# Redesigning a minibinder against a DUF2513 domain-containing protein from Bacillota

Target sequence: MSVTKENLDRVLAYLPYFQDQETEKFEVSSVSMAGPYIYAEQVVKFLKTLHEEGLIIDFDWHGWGQESIRYFTDRELIESADLETVQKLFSTIVKAEKITNGVLAEMITKGVIVDLLLRLSQLRNEMQKG

Starting binder: SYDDFLEDSINNMPLSDEDRKILQKMLKEAREVVKELKEAGKSEEYVKEVFNILHDKVYSYLLKALMKQ

Backbone model:
């Protein structure tokens, strides 16, 4: 499935939101120290937009586990990722969050979401006109 | 193998002592479940599917734990 510039533009509309460090993106439940992460409405809408615009893909993330950890722990690698790699990284975050609540919260806190969106902006600008 | 990758990562990457212990236990339990399924005569495809599910739980927790550092 081809992702268009228009698809990317709708996703990239969230970049200023994630760059704004004064806006809370999630809360941690006060019921226990291990309580659930509760994401802000705009974060939930962002996840929906990732799905709707083709940034979430089905792939064998088991075979890709070493690669994904490398990108997440050596963030400079994101700066040269191709579009498919960015899709895999977003997909990994979304899939992992469904399994372990709080994965997305840590990715937001560390700036990984902003890194991915900034790379996506570069890729969008490099796309040839169709 | 994916299982070896997870074990190496859990033992060698910068994790808190608490998270490392949790992950080591999770991987050990995943391996025990798979052993029990094999001993029960379950198909290789079924055992692989269950192992993948359990590995996904270990991996997703590992990602969270790594990002806290």
């Amino acid at each position: 499935m081809s992702v268009t510039k228009e698809n990317l533009d709708r996703v990239l509309a969230y970049l200023p939101y994630f760059q704004d460090q004064e806006t809370e993106k999630f809360e941690v439940s006060s019921v226990s120290m291990a309580g659930p992460y509760i994401y802000a409405e705009q974060v939930v809408k962002f996840l929906k937009t990732l799905h709707e615009e083709g940034l979430i893909i089905d792939f064998d993330w088991h075979g890709w586990g070493q690669e994904s950890i490398r990108y997440f722990t050596d963030r400079e690698l994101i700066e040269s990722a191709d579009l498919e790699t960015v899709q895999k990284l977003f997909s990994t975050i979304v899939k992992a969050e469904k399994i372990t609540n709080g994965v997305l919260a840590e990715m937001i806190t560390k700036g990984v979401i902003v890194d991915l969106l900034l790379r996506l902006s570069q890729l969008r600008n490099e796309m040839q006109k169709g | 193998s994916y299982d070896d990758f997870l074990e190496d990562s859990i033992n060698n990457m910068p994790l808190s002592d608490e998270d490392r212990k949790i992950l080591q236990k999770m991987l050990k339990e995943a391996r025990e479940v798979v052993k029990e399924l094999k001993e029960a005569g379950k198909s290789e495809e079924y055992v692989k599917e269950v192992f993948n599910i359990l590995h996904d739980k270990v991996y997703s927790y590992l990602l969270k734990a790594l990002m806290k550092q």

All structures and binding effects described here were computed, not measured.

## Candidate 1

Applied to this binder, Tyr2 to Gln, His55 to Ala and Tyr61 to Gln were predicted to be neutral for binding and were not kept. On helix 1, Gln2 rested against the target's His62 as tyrosine had. The other two positions, on helix 3, had only grazed the target, so probably none of the three rings contributed much.

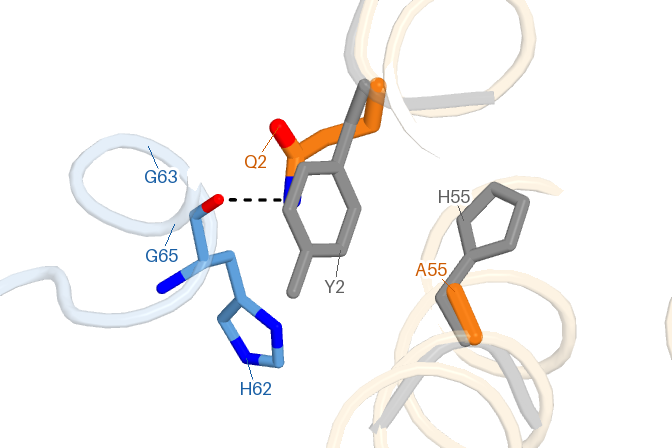
Tyr2 to Gln and His55 to Ala, with old side chains gray, new ones orange, and target His62, Gly63 and Gly65 blue. In every panel, a dashed line is a polar contact in that particular model; the text counts only contacts that most of the models share.

## Candidate 2

The prediction for Phe5 to Thr, Glu39 to Asp and His55 to Met was an improvement, making this the best design so far. On helix 1, Phe5 had covered target Gly65, Gln66 and Ile69, whereas the small, polar threonine met only Gln66. Binder Leu62 also lost target Ile69, and neither Asp39 nor Met55 touched the target steadily. The contacts did not explain the gain.

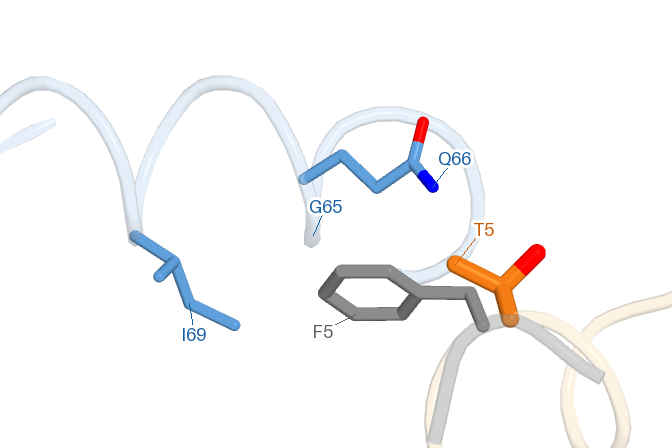
Phe5 to Thr beside target Gly65, Gln66 and Ile69.

## Candidate 3

With Lys42 to Leu and Tyr59 to Phe, predicted binding moved upward, and both were carried forward. On helix 3, Phe59 gave up a hydrogen bond to target Ser68, kept Trp61 and Gly65, and added Ile69 and Thr92. Losing the hydroxyl may have let the ring settle into this largely nonpolar patch. Binder Leu42, in a loop, made no steady contact, though it could have contributed.

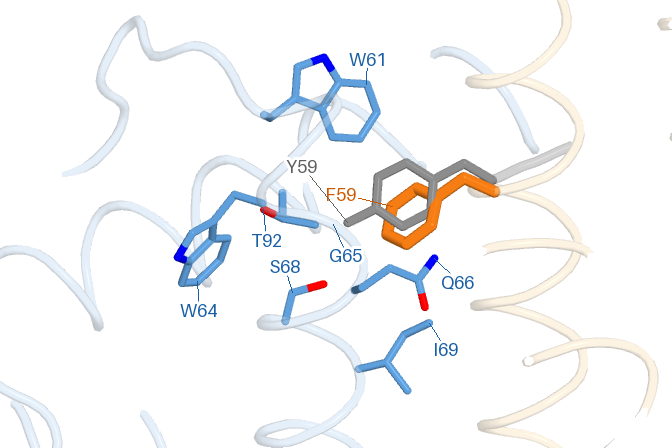
Tyr59 to Phe among target Trp61, Gly65, Ser68, Ile69 and Thr92.

## Candidate 4

Ser9 to Tyr, Met13 to Trp and Lys64 to Ser were predicted to be strongly detrimental and were dropped. On helix 3, Lys64 had lain against target Tyr37, Thr100, Gly102 and Val103, hydrogen bonding to the Asn101 backbone. Serine seemed too short to do either job. Binder Tyr9 traded a hydrogen bond with target Gln66 for contact with Ile69, while loop position 13 shifted from target Ile69 to Thr73.

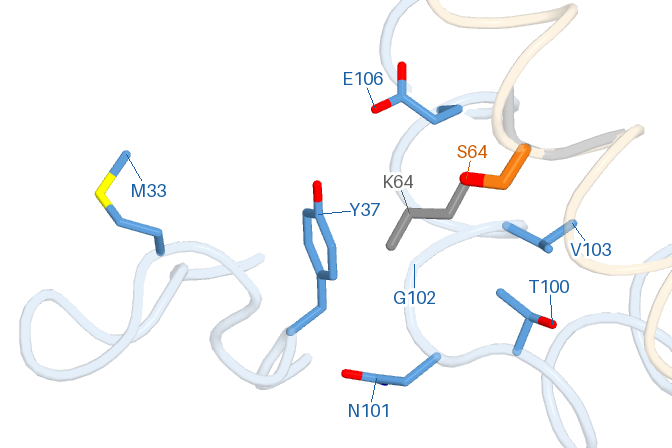
Lys64 to Ser near target Tyr37, Thr100, Asn101 and Val103.

## Candidate 5

For Leu63 to Tyr, Lys64 to Met and Lys68 to Tyr, the computed result was a large setback, and none was kept. The binder could not be placed reliably, leaving the new contacts unknown. Leu63, on helix 3, had met target Phe72, Val103 and Met107, a greasy patch that may accommodate tyrosine poorly. Methionine at 64 also lacked lysine's hydrogen-bonding amine.

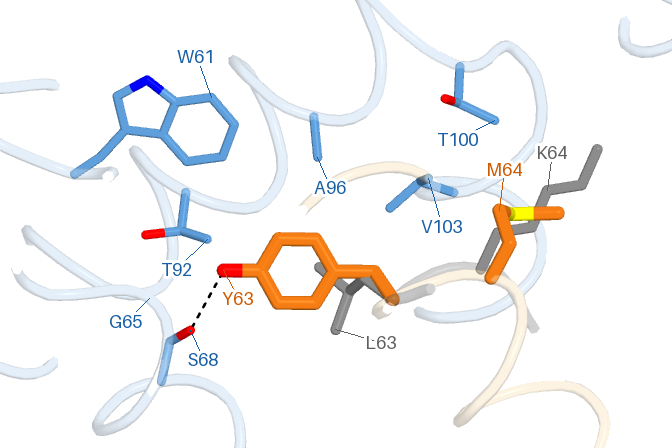
Leu63 to Tyr and Lys64 to Met, with target Trp61, Ala96, Thr100 and Val103.

## Candidate 6

Glu7 to Ser and Tyr46 to Lys sent predicted binding downward, so the pair was set aside. Neither position, on helices 1 and 3 respectively, had a steady partner before or after. The effect looked indirect: binder Thr5 and Ser9 lost target Gln66, and Phe59 lost target Thr92, although Met55 gained target His62.

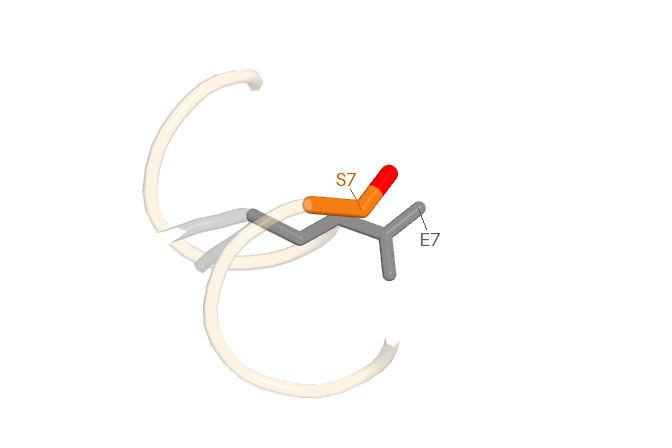
Glu7 to Ser, with no target residue close enough to draw.

## Candidate 7

Applied to helix 1, Thr5 to Ala and Leu6 to His were predicted to harm binding and were discarded. Both positions lost touch with target Gln66, which Leu6 had only brushed. Binder Tyr2, Met13 and Leu63 also lost contacts, suggesting that the replacements altered how the helical bundle sat.

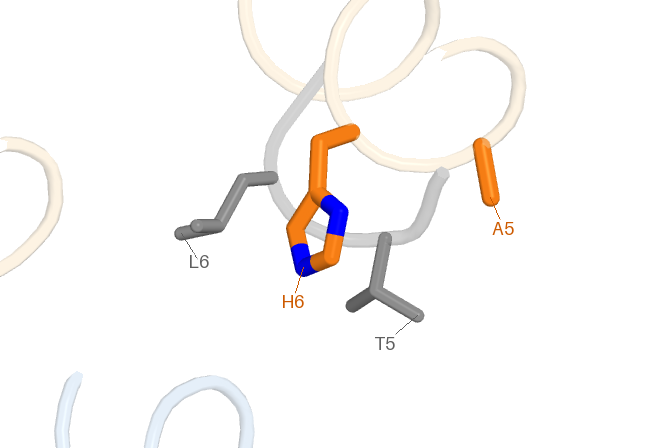
Thr5 to Ala and Leu6 to His, with the old binder laid onto the new pose and no target residue within drawing range.

## Candidate 8

Asp56 to Met, Lys64 to Leu and Lys68 to His amounted to a predicted setback and were not retained. On helix 3, Met56 touched target Trp61, His62 and Ile99 but lost aspartate's hydrogen bond to His62. Leu64 lost target Tyr37 and the Asn101 bond, while His68 stayed against target Glu106. Exchanging polar groups for nonpolar ones plausibly cost more than the added packing returned.

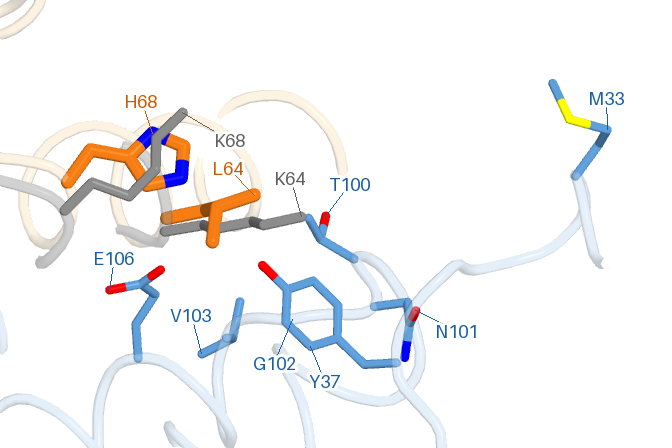
Lys64 to Leu and Lys68 to His near target Tyr37, Asn101 and Glu106.

## Candidate 9

With Val33 to Lys, Tyr46 to Lys and Leu66 to Ile, predicted binding rose, giving a new best design so far. Near the end of helix 3, Ile66 preserved leucine's hydrophobic contact with target Ile69. Neither lysine, on helices 2 and 3, engaged the target steadily, and binder Met13 and Gln69 lost contacts, so the interface offered no clear explanation. Lys46 had also appeared in candidate 6, a caution against judging one replacement by its group's result.

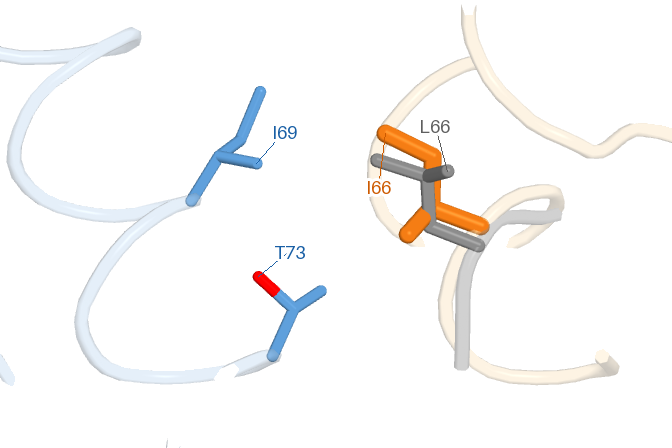
Leu66 to Ile beside target Ile69 and Thr73.

## Candidate 10

Ser9 to Asn and Met67 to Trp were predicted to be very damaging to binding and were dropped. At the end of helix 3, flexible Met67 had fitted among target Phe72, Glu106, Met107 and Lys110. The rigid tryptophan only skimmed Lys110, and binder Leu63 lost target Val103 and Met107, perhaps through crowding. Asn9 touched target Ile69 but lacked serine's bond to Gln66.

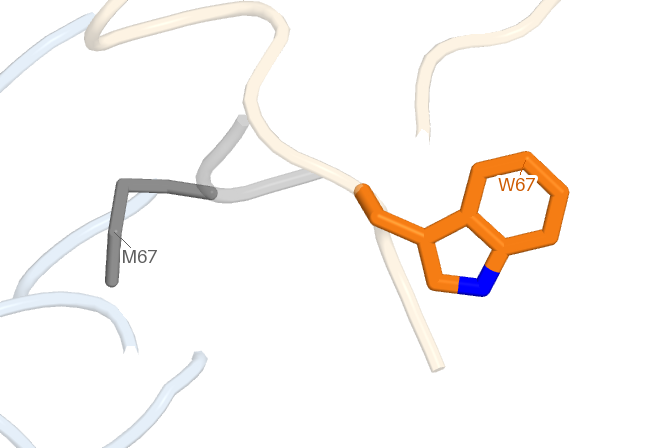
Met67 to Trp, with the old binder laid onto the new pose and no target residue near enough to show.

## Candidate 11

The forecast for Met13 to Leu, Ile66 to Phe and Met67 to Trp was a large setback, and none was kept. This time Trp67 retained methionine's partners and added target Arg75 and Val112, so touching more residues was not enough. Binder Leu13 and Phe66 met target Thr73 instead of Ile69, and binder Ser9 and Tyr61 lost hydrogen bonds. The larger rings may have displaced the binder.

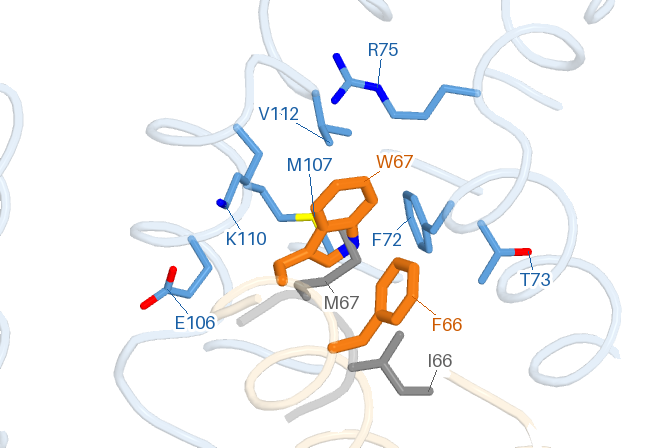
Met67 to Trp and Ile66 to Phe near target Phe72, Thr73, Arg75 and Met107.

## Candidate 12

Tyr2 to Thr, Leu62 to Tyr and Lys68 to Asn moved computed binding downward and were left behind. Thr2 still met target His62, and Asn68 still met target Glu106. On helix 3, Tyr62 pressed against target Ile69, while binder Ile66 lost that partner and Phe59 lost target Thr92. Tyrosine may have gained its contact at its neighbours' expense.

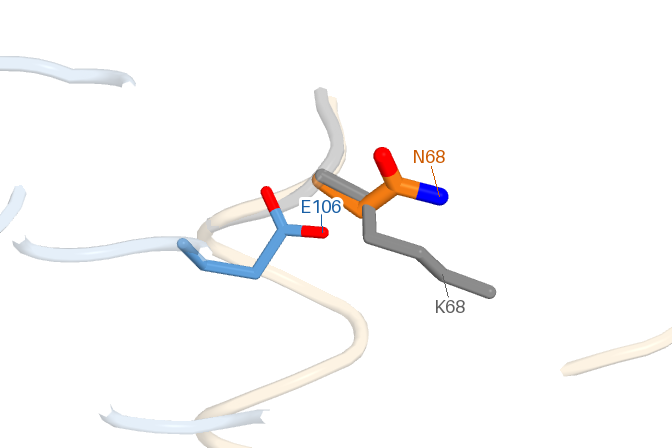
Lys68 to Asn beside target Glu106.

## Candidate 13

Applied to helix 3, Ser60 to His and Ile66 to Asp were predicted to be severely detrimental and were rejected. No dependable bound arrangement emerged. Ser60 had nestled against target Ala96 and Ile99 and bonded to Thr100, where histidine may not fit. Aspartate would also have put a charge beside the target's nonpolar Ile69.

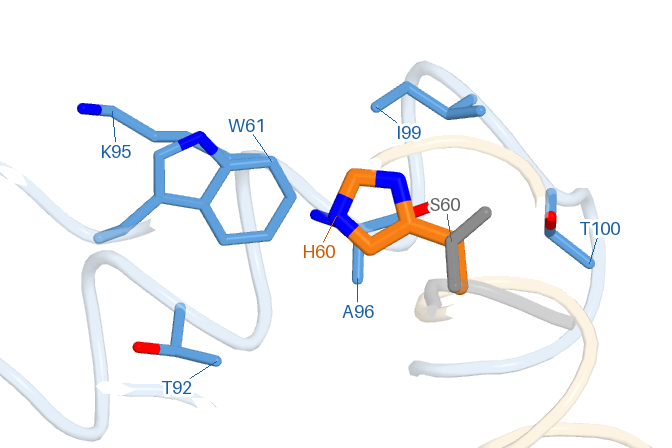
Ser60 to His, with the variant laid onto the earlier design's pose, near target Ala96, Ile99 and Thr100.

## Candidate 14

For Thr5 to His, Ser60 to Trp and Ile66 to Tyr, the prediction was a major setback, leaving the best design so far unchanged. The binder's placement was again uncertain. All three replacements added bulk at contact positions, and crowding at 60 would fit the previous candidate too, though both also changed position 66.

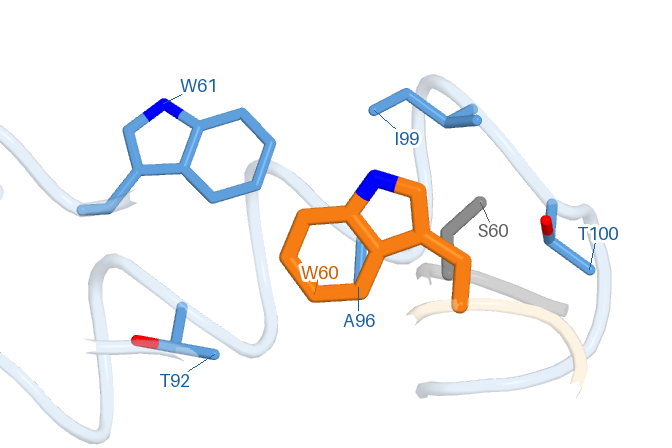
Ser60 to Trp with target Trp61, Ala96, Ile99 and Thr100.

## Candidate 15

With Tyr61 to Gln, Leu63 to Phe and Lys64 to Leu, predicted binding fell sharply, and all were dropped. Phe63 kept leucine's partners and added target Ala96, and binder Asp56 gained a salt bridge to target Lys95. However, position 61 lost its backbone hydrogen bond to target Thr100, and Leu64 again lost target Tyr37 and Asn101. A looser hold on that loop was a plausible cause.

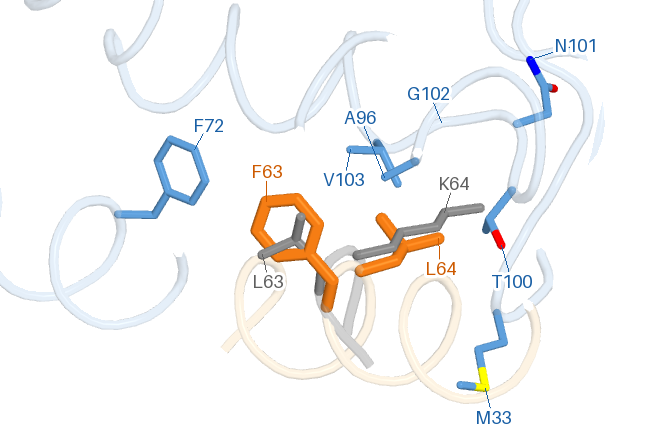
Lys64 to Leu and Leu63 to Phe near target Phe72, Ala96, Asn101 and Val103.

## Candidate 16

Met13 to Lys, Asn52 to Tyr and Ser60 to Ala were predicted to be neutral for binding and were not adopted. Position 13 still only grazed target Ile69, and position 52, on helix 3, still met target His62. Ala60 kept target Ala96 and Ile99, although the hydrogen bonds from binder positions 60 and 61 to target Thr100 disappeared. Small size therefore seemed more important at 60 than the hydroxyl.

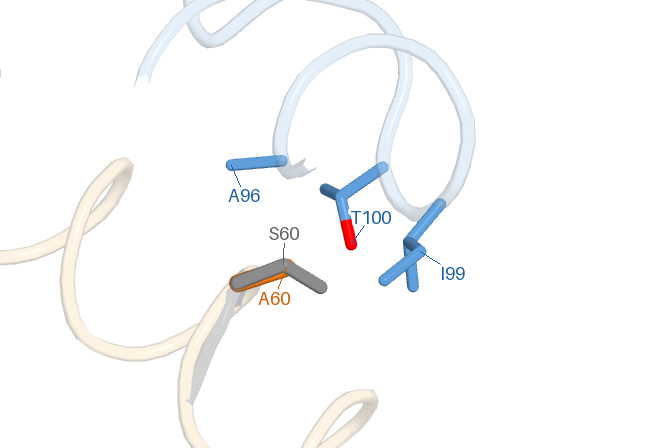
Ser60 to Ala beside target Ala96, Ile99 and Thr100.

## The final design and what the target favors

Candidate 9 was the best overall, with predicted binding far better than the starting design's and a confidently modelled interface. It carried Thr5, Lys33, Asp39, Leu42, Lys46, Met55, Phe59 and Ile66 as replacements.

Final sequence: SYDDTLEDSINNMPLSDEDRKILQKMLKEAREKVKELKDAGLSEEKVKEVFNILMDKVFSYLLKAIMKQ

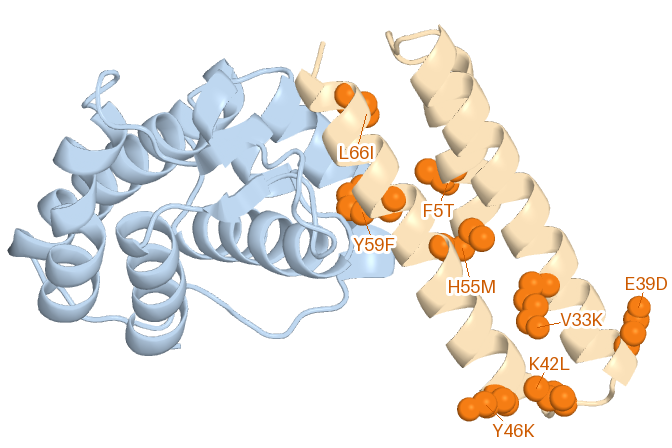
The final complex, with the target pale blue, the binder pale orange and side chains that differ from the start as orange spheres.

The predictions favored an interface carried by binder helix 3, although each preference was inferred from grouped replacements. Its nonpolar face placed Phe59 against target Trp61, Ile69 and Thr92, Leu63 and Met67 against target Phe72 and Met107, and an aliphatic residue at 66 against target Ile69. Position 60 did best small, as serine or alanine. The favored polar links ran from Lys64 to the target's Asn101 backbone, from Asp56 to target His62, and from Ser9 on helix 1 to target Gln66.

The predictions argued against replacing Lys64, putting a negative charge at 66, or introducing rings at 60, 62, 63, 66 or 67, even where they reached additional target residues.